# Mutations in a minibinder designed against ribonuclease VapC

Target, ribonuclease VapC from Actinomycetota: MTVVVDANVAIAVLNPDHPFHRAAIRRCLTADGVAILSVTRAEALIHPSRLQRLDQANAVLDHLGFRTDPVTDDVADQARALRAAYGNRSFPIVDAVVVAAGVVHGYTIVTCDQKWPDIAEAEIEVLVPE

Starting binder: GLTRKELVEEMFYLFIEFSAEMDLDPEEIKKALKALKKLYKNTDGEKAKKDFKAFKKLFKNMSKRVEGTDNKKAKKIMKELEKAMEKLEKSLQ

Here is the predicted structure of the unmutated complex.
């Protein structure tokens, strides 16, 4: 089963002091595949970029097996539909796009801590810190 | 004890911590994580022994650089990683 991750999961992988660091790495290793949207990956890489460690961060993500996926038109349209159906202050479009990728492709959506509404179409897995 | 897969998971955690602490070159990170990933996919038989030896060789070179530093945190991570590696090596025999 391929999982799709939000930015917080990728950030946890890259930061040894993150409370979800080990849980995020273990989850990525146990999955058959790990997808991350291009925009989600960009978000996770802002901080390493500011530290001038972008290449090191990319090496970690690449070799834990993160496959970078584009935001396709059907994922974007699904995100619109999810926002329209469940859209509240706690479910912004950037989160909806990640969930939409999971819905469109049949991936489990993995997140560290989320305040999203109950989304019937989605299989969401919230990590527990180790 | 930990299973072979659990030991390799621990080696992943510790190596990523070590790489951040030592600011390792991206190519070194690539080679080490590729070796660990191969080992994680198959922890049995002669292939697992080969993949472990590949990681051990890479780590030995990195360990020499820790000896030349005052970085106590890197030395602690190195010792923990060595313990996990010794347990896995024993299990592979």

All structures and changes in binding described here were computed, not measured.

## Y to L at position 40, K to M at position 73

The variant with these two mutations came out far behind the starting design in the prediction. In helix 2, binder L40 still lay against target L29, as the larger tyrosine had, while M73 in helix 4 gave up a faint contact with target D17. Binder E9 also stopped packing against target R26 and L29. Neither mutation could be blamed individually.

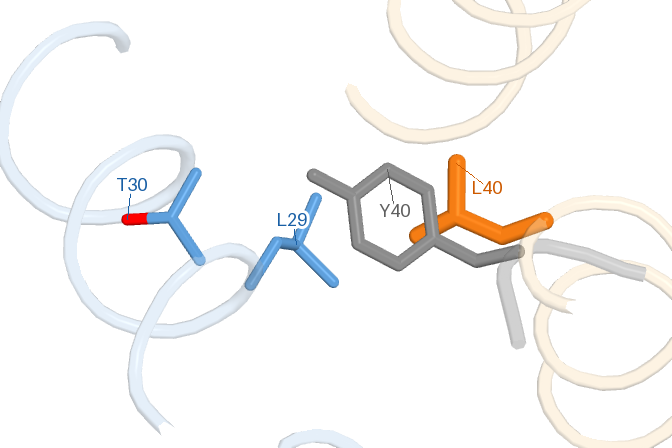
Y to L at position 40 beside target L29 and T30, with the old side chain gray, the new one orange and target residues blue. Only one of the repeated predictions is pictured each time, with dashes for its possible hydrogen bonds; the text goes by what most predictions agree on, which may be fewer bonds.

## F to Y at position 12, I to V at position 16, D to I at position 23

Together these mutations were predicted to diminish binding sharply. In helix 1, binder Y12 added a contact with target I25, but the shorter V16 no longer reached target V60. In the following loop, isoleucine could keep neither the aspartate's salt bridge to target R53 nor its hydrogen bond to target Q56. The binder shifted on the target, and both polar and hydrophobic losses may have contributed.

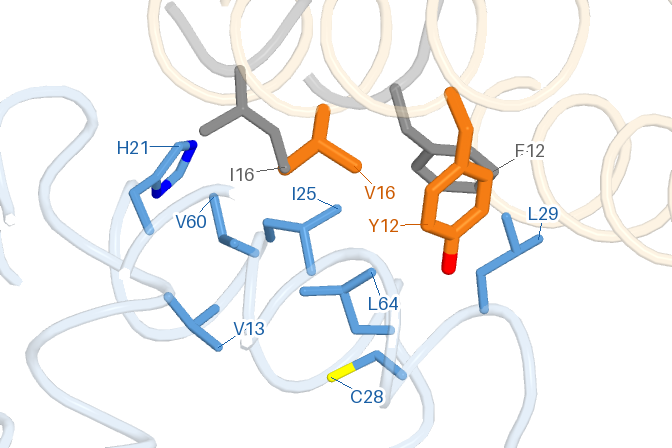
F to Y at position 12 and I to V at position 16, with target I25, L29, V60 and L64.

## I to T at position 29

This helix 2 mutation fell well behind the starting design in the prediction. Binder I29 had nestled against Q56, A59 and V60 on a target helix, whereas threonine made no lasting contact. The smaller, more polar side chain probably left this largely hydrophobic patch poorly covered.

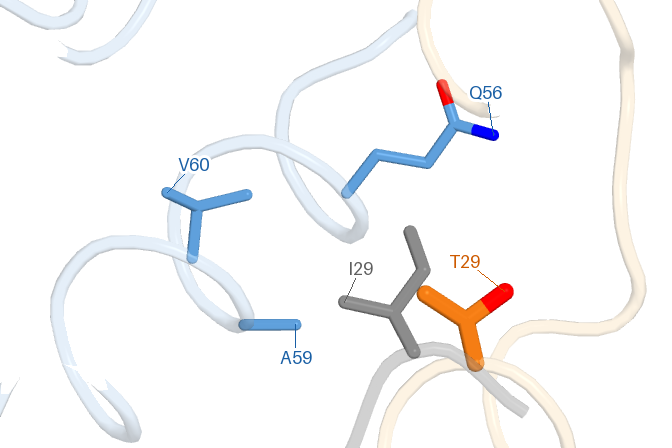
I to T at position 29, with target Q56, A59 and V60.

## P to N at position 26

Asparagine at this helix 2 position was predicted to diminish binding greatly. Binder P26 had rested against target D55 and Q56; N26 touched D55 and A59 instead. Farther away, the salt bridge between binder E17 and target R22 disappeared, although binder E10 formed one in its place. The modest local change did not readily explain so large an effect.

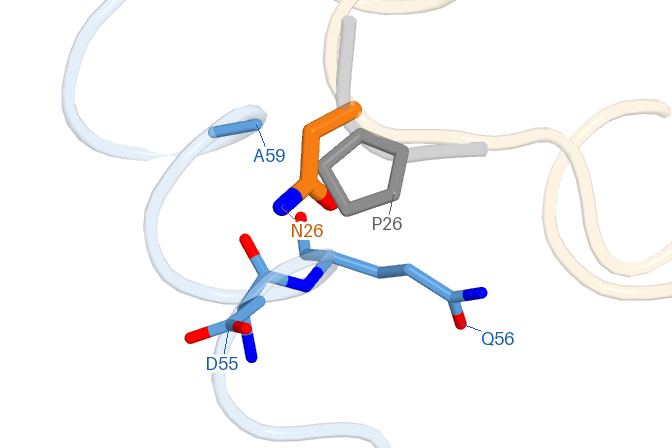
P to N at position 26, with target D55, Q56 and A59.

## P to A at position 26

Alanine at the same position came out ahead in the prediction, and this variant became the best design so far. Binder A26 kept the proline's contacts with target D55 and Q56, while binder K34 loosened from target H63. The contacts did not account for the gain, although alanine's strong helical preference may have played a part.

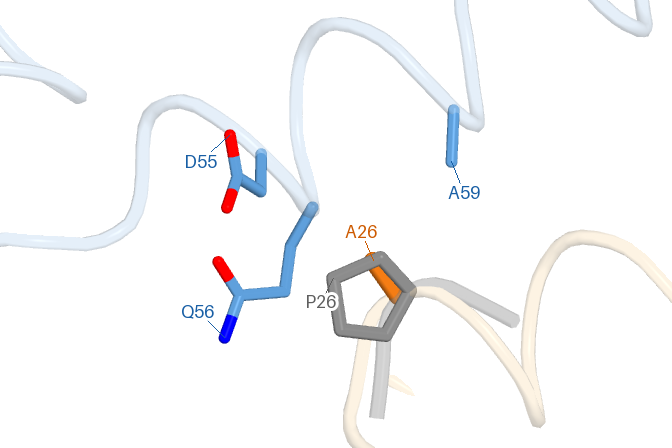
P to A at position 26, with target D55, Q56 and A59.

## A to L at position 20

Made on the design carrying A26, this helix 1 mutation left predicted binding about the same and was not kept. Leucine touched target P16, as alanine had, so the extra hydrophobic bulk apparently offered little beside this target loop. Binder E17 meanwhile lost its contacts with target H21 and R22.

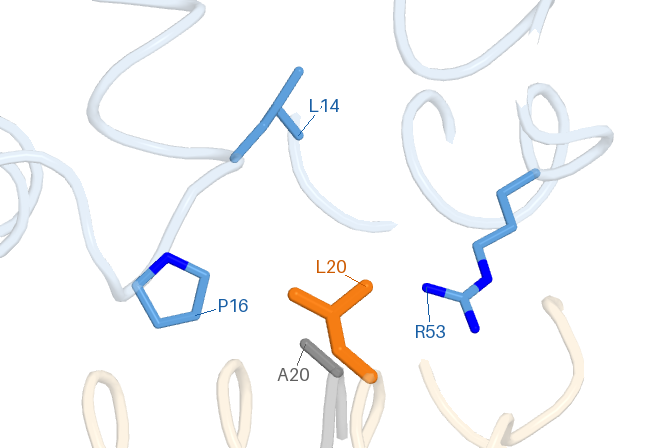
A to L at position 20, with target L14, P16 and R53.

## L to I at position 24, K to N at position 73

The prediction placed this variant level with the best design so far, and it was set aside. Binder residue 24, in the loop, only grazed target Q56 before and after. In helix 4, asparagine removed the salt bridge that binder K73 had been making with target D17, suggesting that this pairing was dispensable.

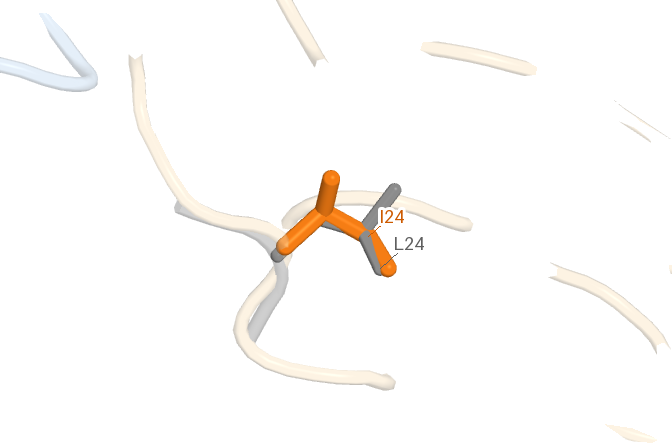
L to I at position 24, with no target residue near enough to be drawn.

## E to Y at position 9, L to K at position 24

A large drop in binding was predicted for this pair. In helix 1, binder Y9 lay against target R22, R26 and L29 and hydrogen-bonded to the R22 backbone, but gave up the glutamate's salt bridge to R26. Binder K24 made no stable contact. The binder also moved, separating its E17 from target P16, H21 and R22, which may have outweighed the tyrosine's new contacts.

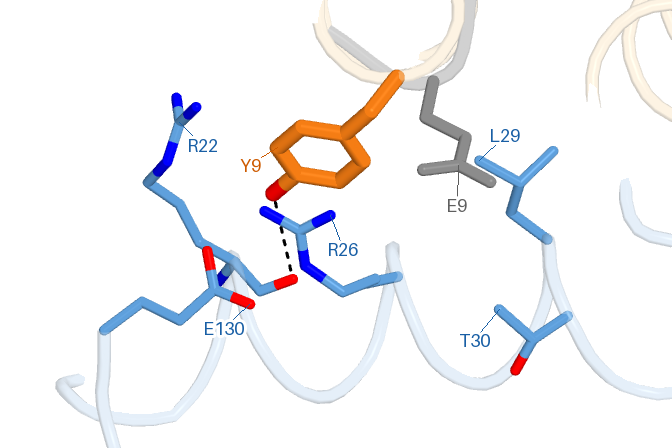
E to Y at position 9, with target R22, R26, L29 and T30.

## F to Y at position 12, L to W at position 24, Y to F at position 40

This variant trailed the best design so far by a wide margin in the prediction. Binder Y12 still met target L29 and L64, F40 still met target L29, and the bulky W24 merely brushed target Q56. Elsewhere, binder E80 lost a salt bridge to target R22. With the mutated positions keeping much the same partners, the contacts gave no clear cause.

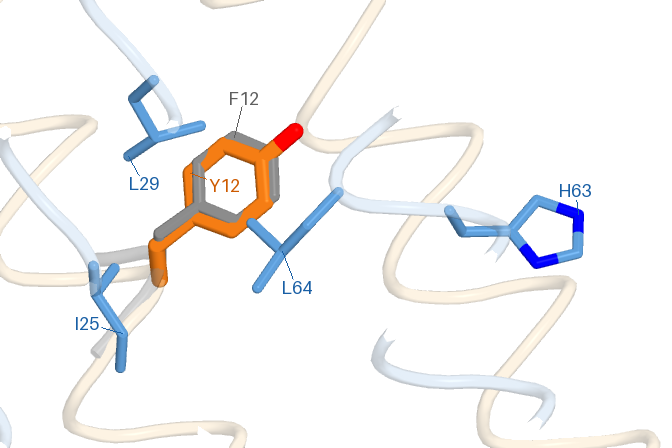
F to Y at position 12, with target I25, L29, H63 and L64.

## F to Y at position 12

On its own, this mutation was predicted to diminish binding, and it was not carried forward. Both rings sat against target L29 and L64, and no other contact changed. Tyrosine differs only by a hydroxyl group, so a plausible cost was placing that polar group beside leucine side chains, which cannot hydrogen-bond to it.

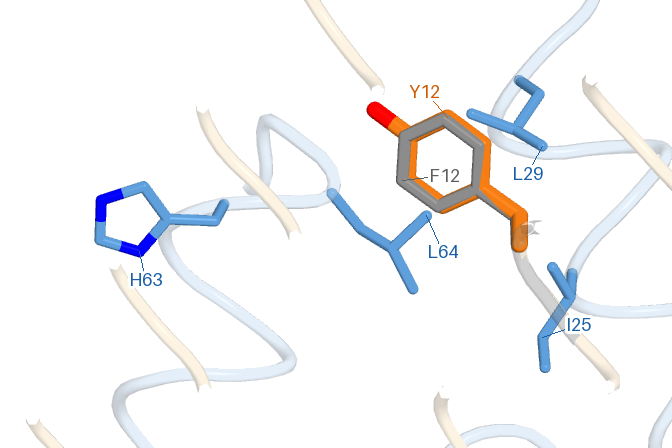
F to Y at position 12, near target I25, L29, H63 and L64.

## E to R at position 17, K to Y at position 37

These mutations were predicted to boost binding, and both joined A26 in the best design so far. In helix 2, binder K37 had only skimmed the surface, whereas Y37 packed against target L29, L64 and G65, a nonpolar patch likely to suit an aromatic ring. In helix 1, binder R17 stayed against target P16 but lost the glutamate's contact with target H21 and salt bridge to target R22. Binder E10 paired with R22 instead, and binder Y13 and K41 gained hydrogen bonds to the target backbone. The share owed to each mutation was not isolated.

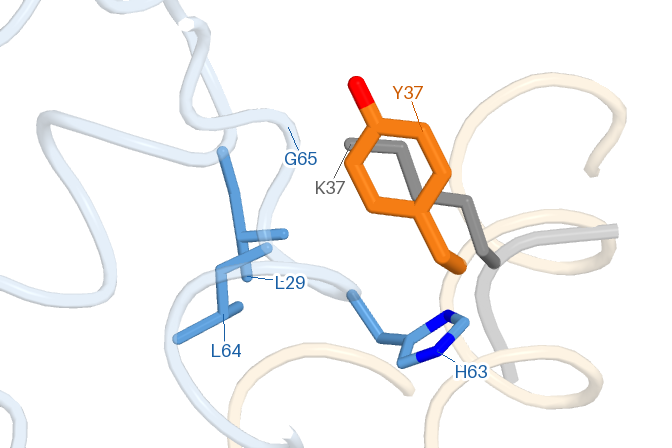
K to Y at position 37, with target L29, H63, L64 and G65.

## E to Y at position 6, I to A at position 16, Y to K at position 37

In the prediction, this combination came out far behind the best design so far. Binder Y6, in helix 1, gained packing and a hydrogen bond with target R22, where the glutamate had no lasting partner. However, binder A16 touched only target L64, while isoleucine had lightly spanned a patch including target H21, I25 and V60. Restoring binder K37 also removed the ring from target L29, L64 and G65. Reduced hydrophobic coverage was a likely cause.

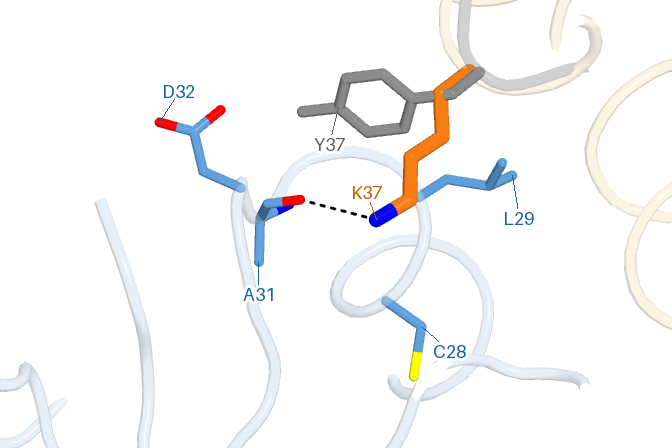
Y to K at position 37, with the old binder laid onto the new pose beside target C28, L29, A31 and D32.

## F to V at position 12, I to L at position 16, A to K at position 20

This helix 1 variant came out ahead in the prediction and became the best design so far, with all three mutations retained. Binder V12 made only light contact where phenylalanine had packed, but L16 settled against target H21, I25 and V60, which isoleucine had merely grazed. Binder K20 lay along target P16 and formed a salt bridge with target D17. In helix 2, binder I29 gained packing against target V60, and L33 against target H63 and L64. The combination may have seated both helices more snugly, although no single mutation could be credited.

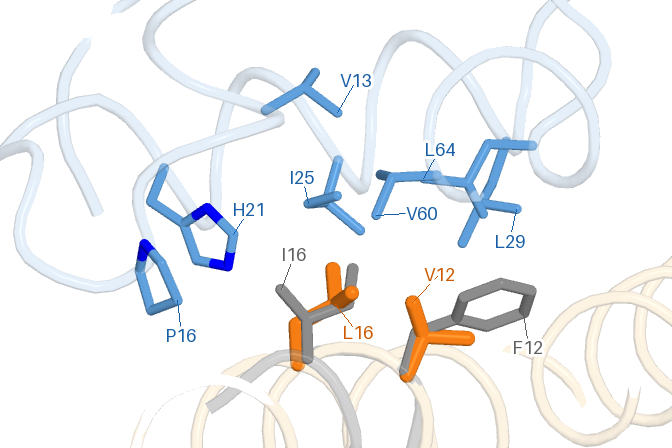
I to L at position 16 and F to V at position 12, with target H21, I25, L29, V60 and L64.

## K to Q at position 34, Y to F at position 37, G to K at position 68

Predicted binding was essentially unchanged by these mutations, and none was adopted. Binder F37 kept the tyrosine's contacts with target L29, L64 and G65, suggesting that the ring mattered more than the hydroxyl. Binder Q34 met target H63 more fully than lysine had, and position 68, in helix 3, remained outside the interface.

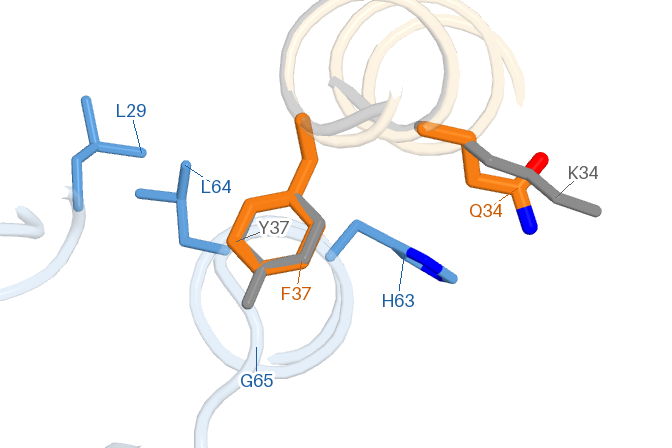
Y to F at position 37 and K to Q at position 34, with target L29, H63, L64 and G65.

## E to Q at position 9

Glutamine here drew level with the best design so far in the prediction and was not kept. The neutral amide lost the glutamate's salt bridge to target R26 and only brushed target R26, L29 and T30. That ion pair evidently contributed little, as is common for salt bridges that compete with water.

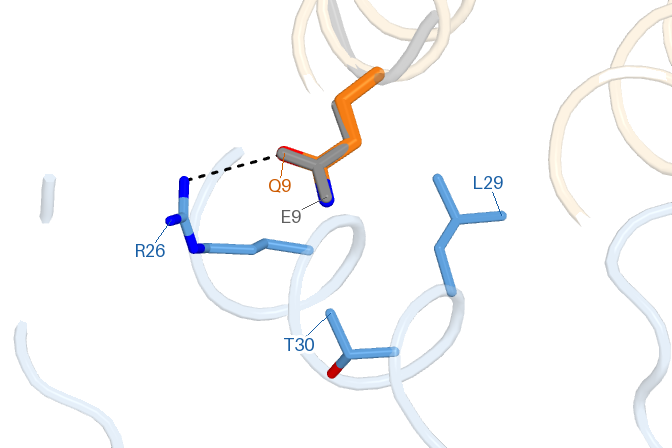
E to Q at position 9, with target R26, L29 and T30.

## R to Q at position 17

This mutation made no appreciable difference to predicted binding, so arginine stayed. Binder R17 had packed against target P16, hydrogen-bonded to its backbone and formed a salt bridge with target D17; glutamine kept only a slight contact with P16. Binder K20, which also paired with target D17, may have made the arginine redundant.

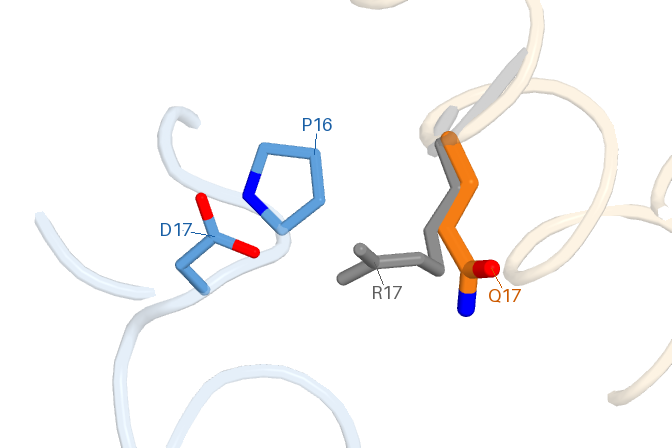
R to Q at position 17, with target P16 and D17.

## A to K at position 26

Lysine came out neither ahead nor behind in the prediction, and alanine was retained. Binder K26 kept the contact with target D55 and added a salt bridge to it. The attraction may have been offset by the cost of ordering and partly desolvating a long, charged side chain.

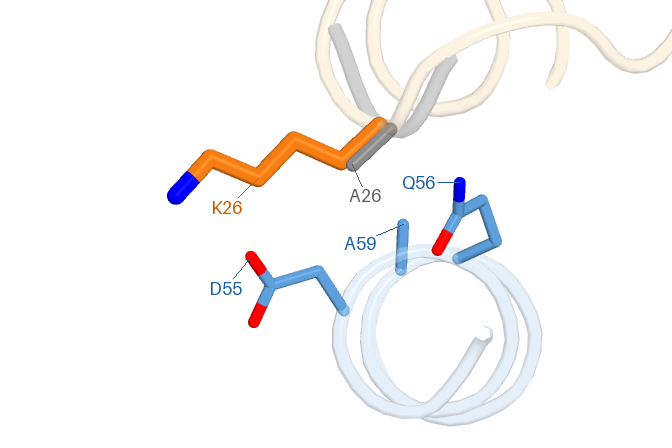
A to K at position 26, with target D55, Q56 and A59.

## The final design and what the predictions favored

The best design overall came out far ahead of the starting design in the prediction, with a confidently modelled interface. It carried F to V at position 12, I to L at position 16, E to R at position 17, A to K at position 20, P to A at position 26 and K to Y at position 37.

Final binder: GLTRKELVEEMVYLFLRFSKEMDLDAEEIKKALKALYKLYKNTDGEKAKKDFKAFKKLFKNMSKRVEGTDNKKAKKIMKELEKAMEKLEKSLQ

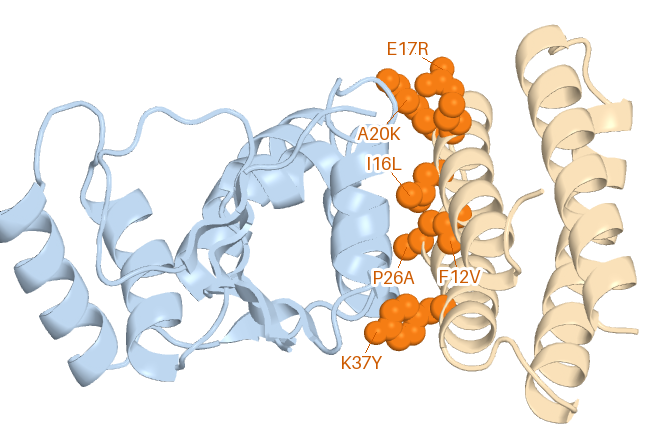
The whole final complex, with the target pale blue, the binder pale orange and side chains that differ from the start as orange spheres.

The predictions favored a binder whose first two helices covered the target's hydrophobic I25, L29, V60 and L64. Aliphatic side chains at binder positions 16, 29 and 33 formed the centre of that interface, flanked by an aromatic ring at 37, where tyrosine and phenylalanine appeared to serve equally, and by Y40. Valine sufficed at binder position 12 alongside L16 and K20. At position 26, alanine was preferred to proline, and lysine did about as well as alanine.

Around this centre, binder E9 and E10 met target R26 and R22, binder R17 and K20 met target D17, and binder D23 met target R53. These charges were complementary, but removing a salt bridge at binder position 9 or 17, or adding one at 26, scarcely altered predicted binding. The clearest things to avoid in the binder were threonine at 29, tyrosine at 12 and asparagine at 26. Smaller side chains at 16 were also disfavored, although they were tried only alongside other mutations.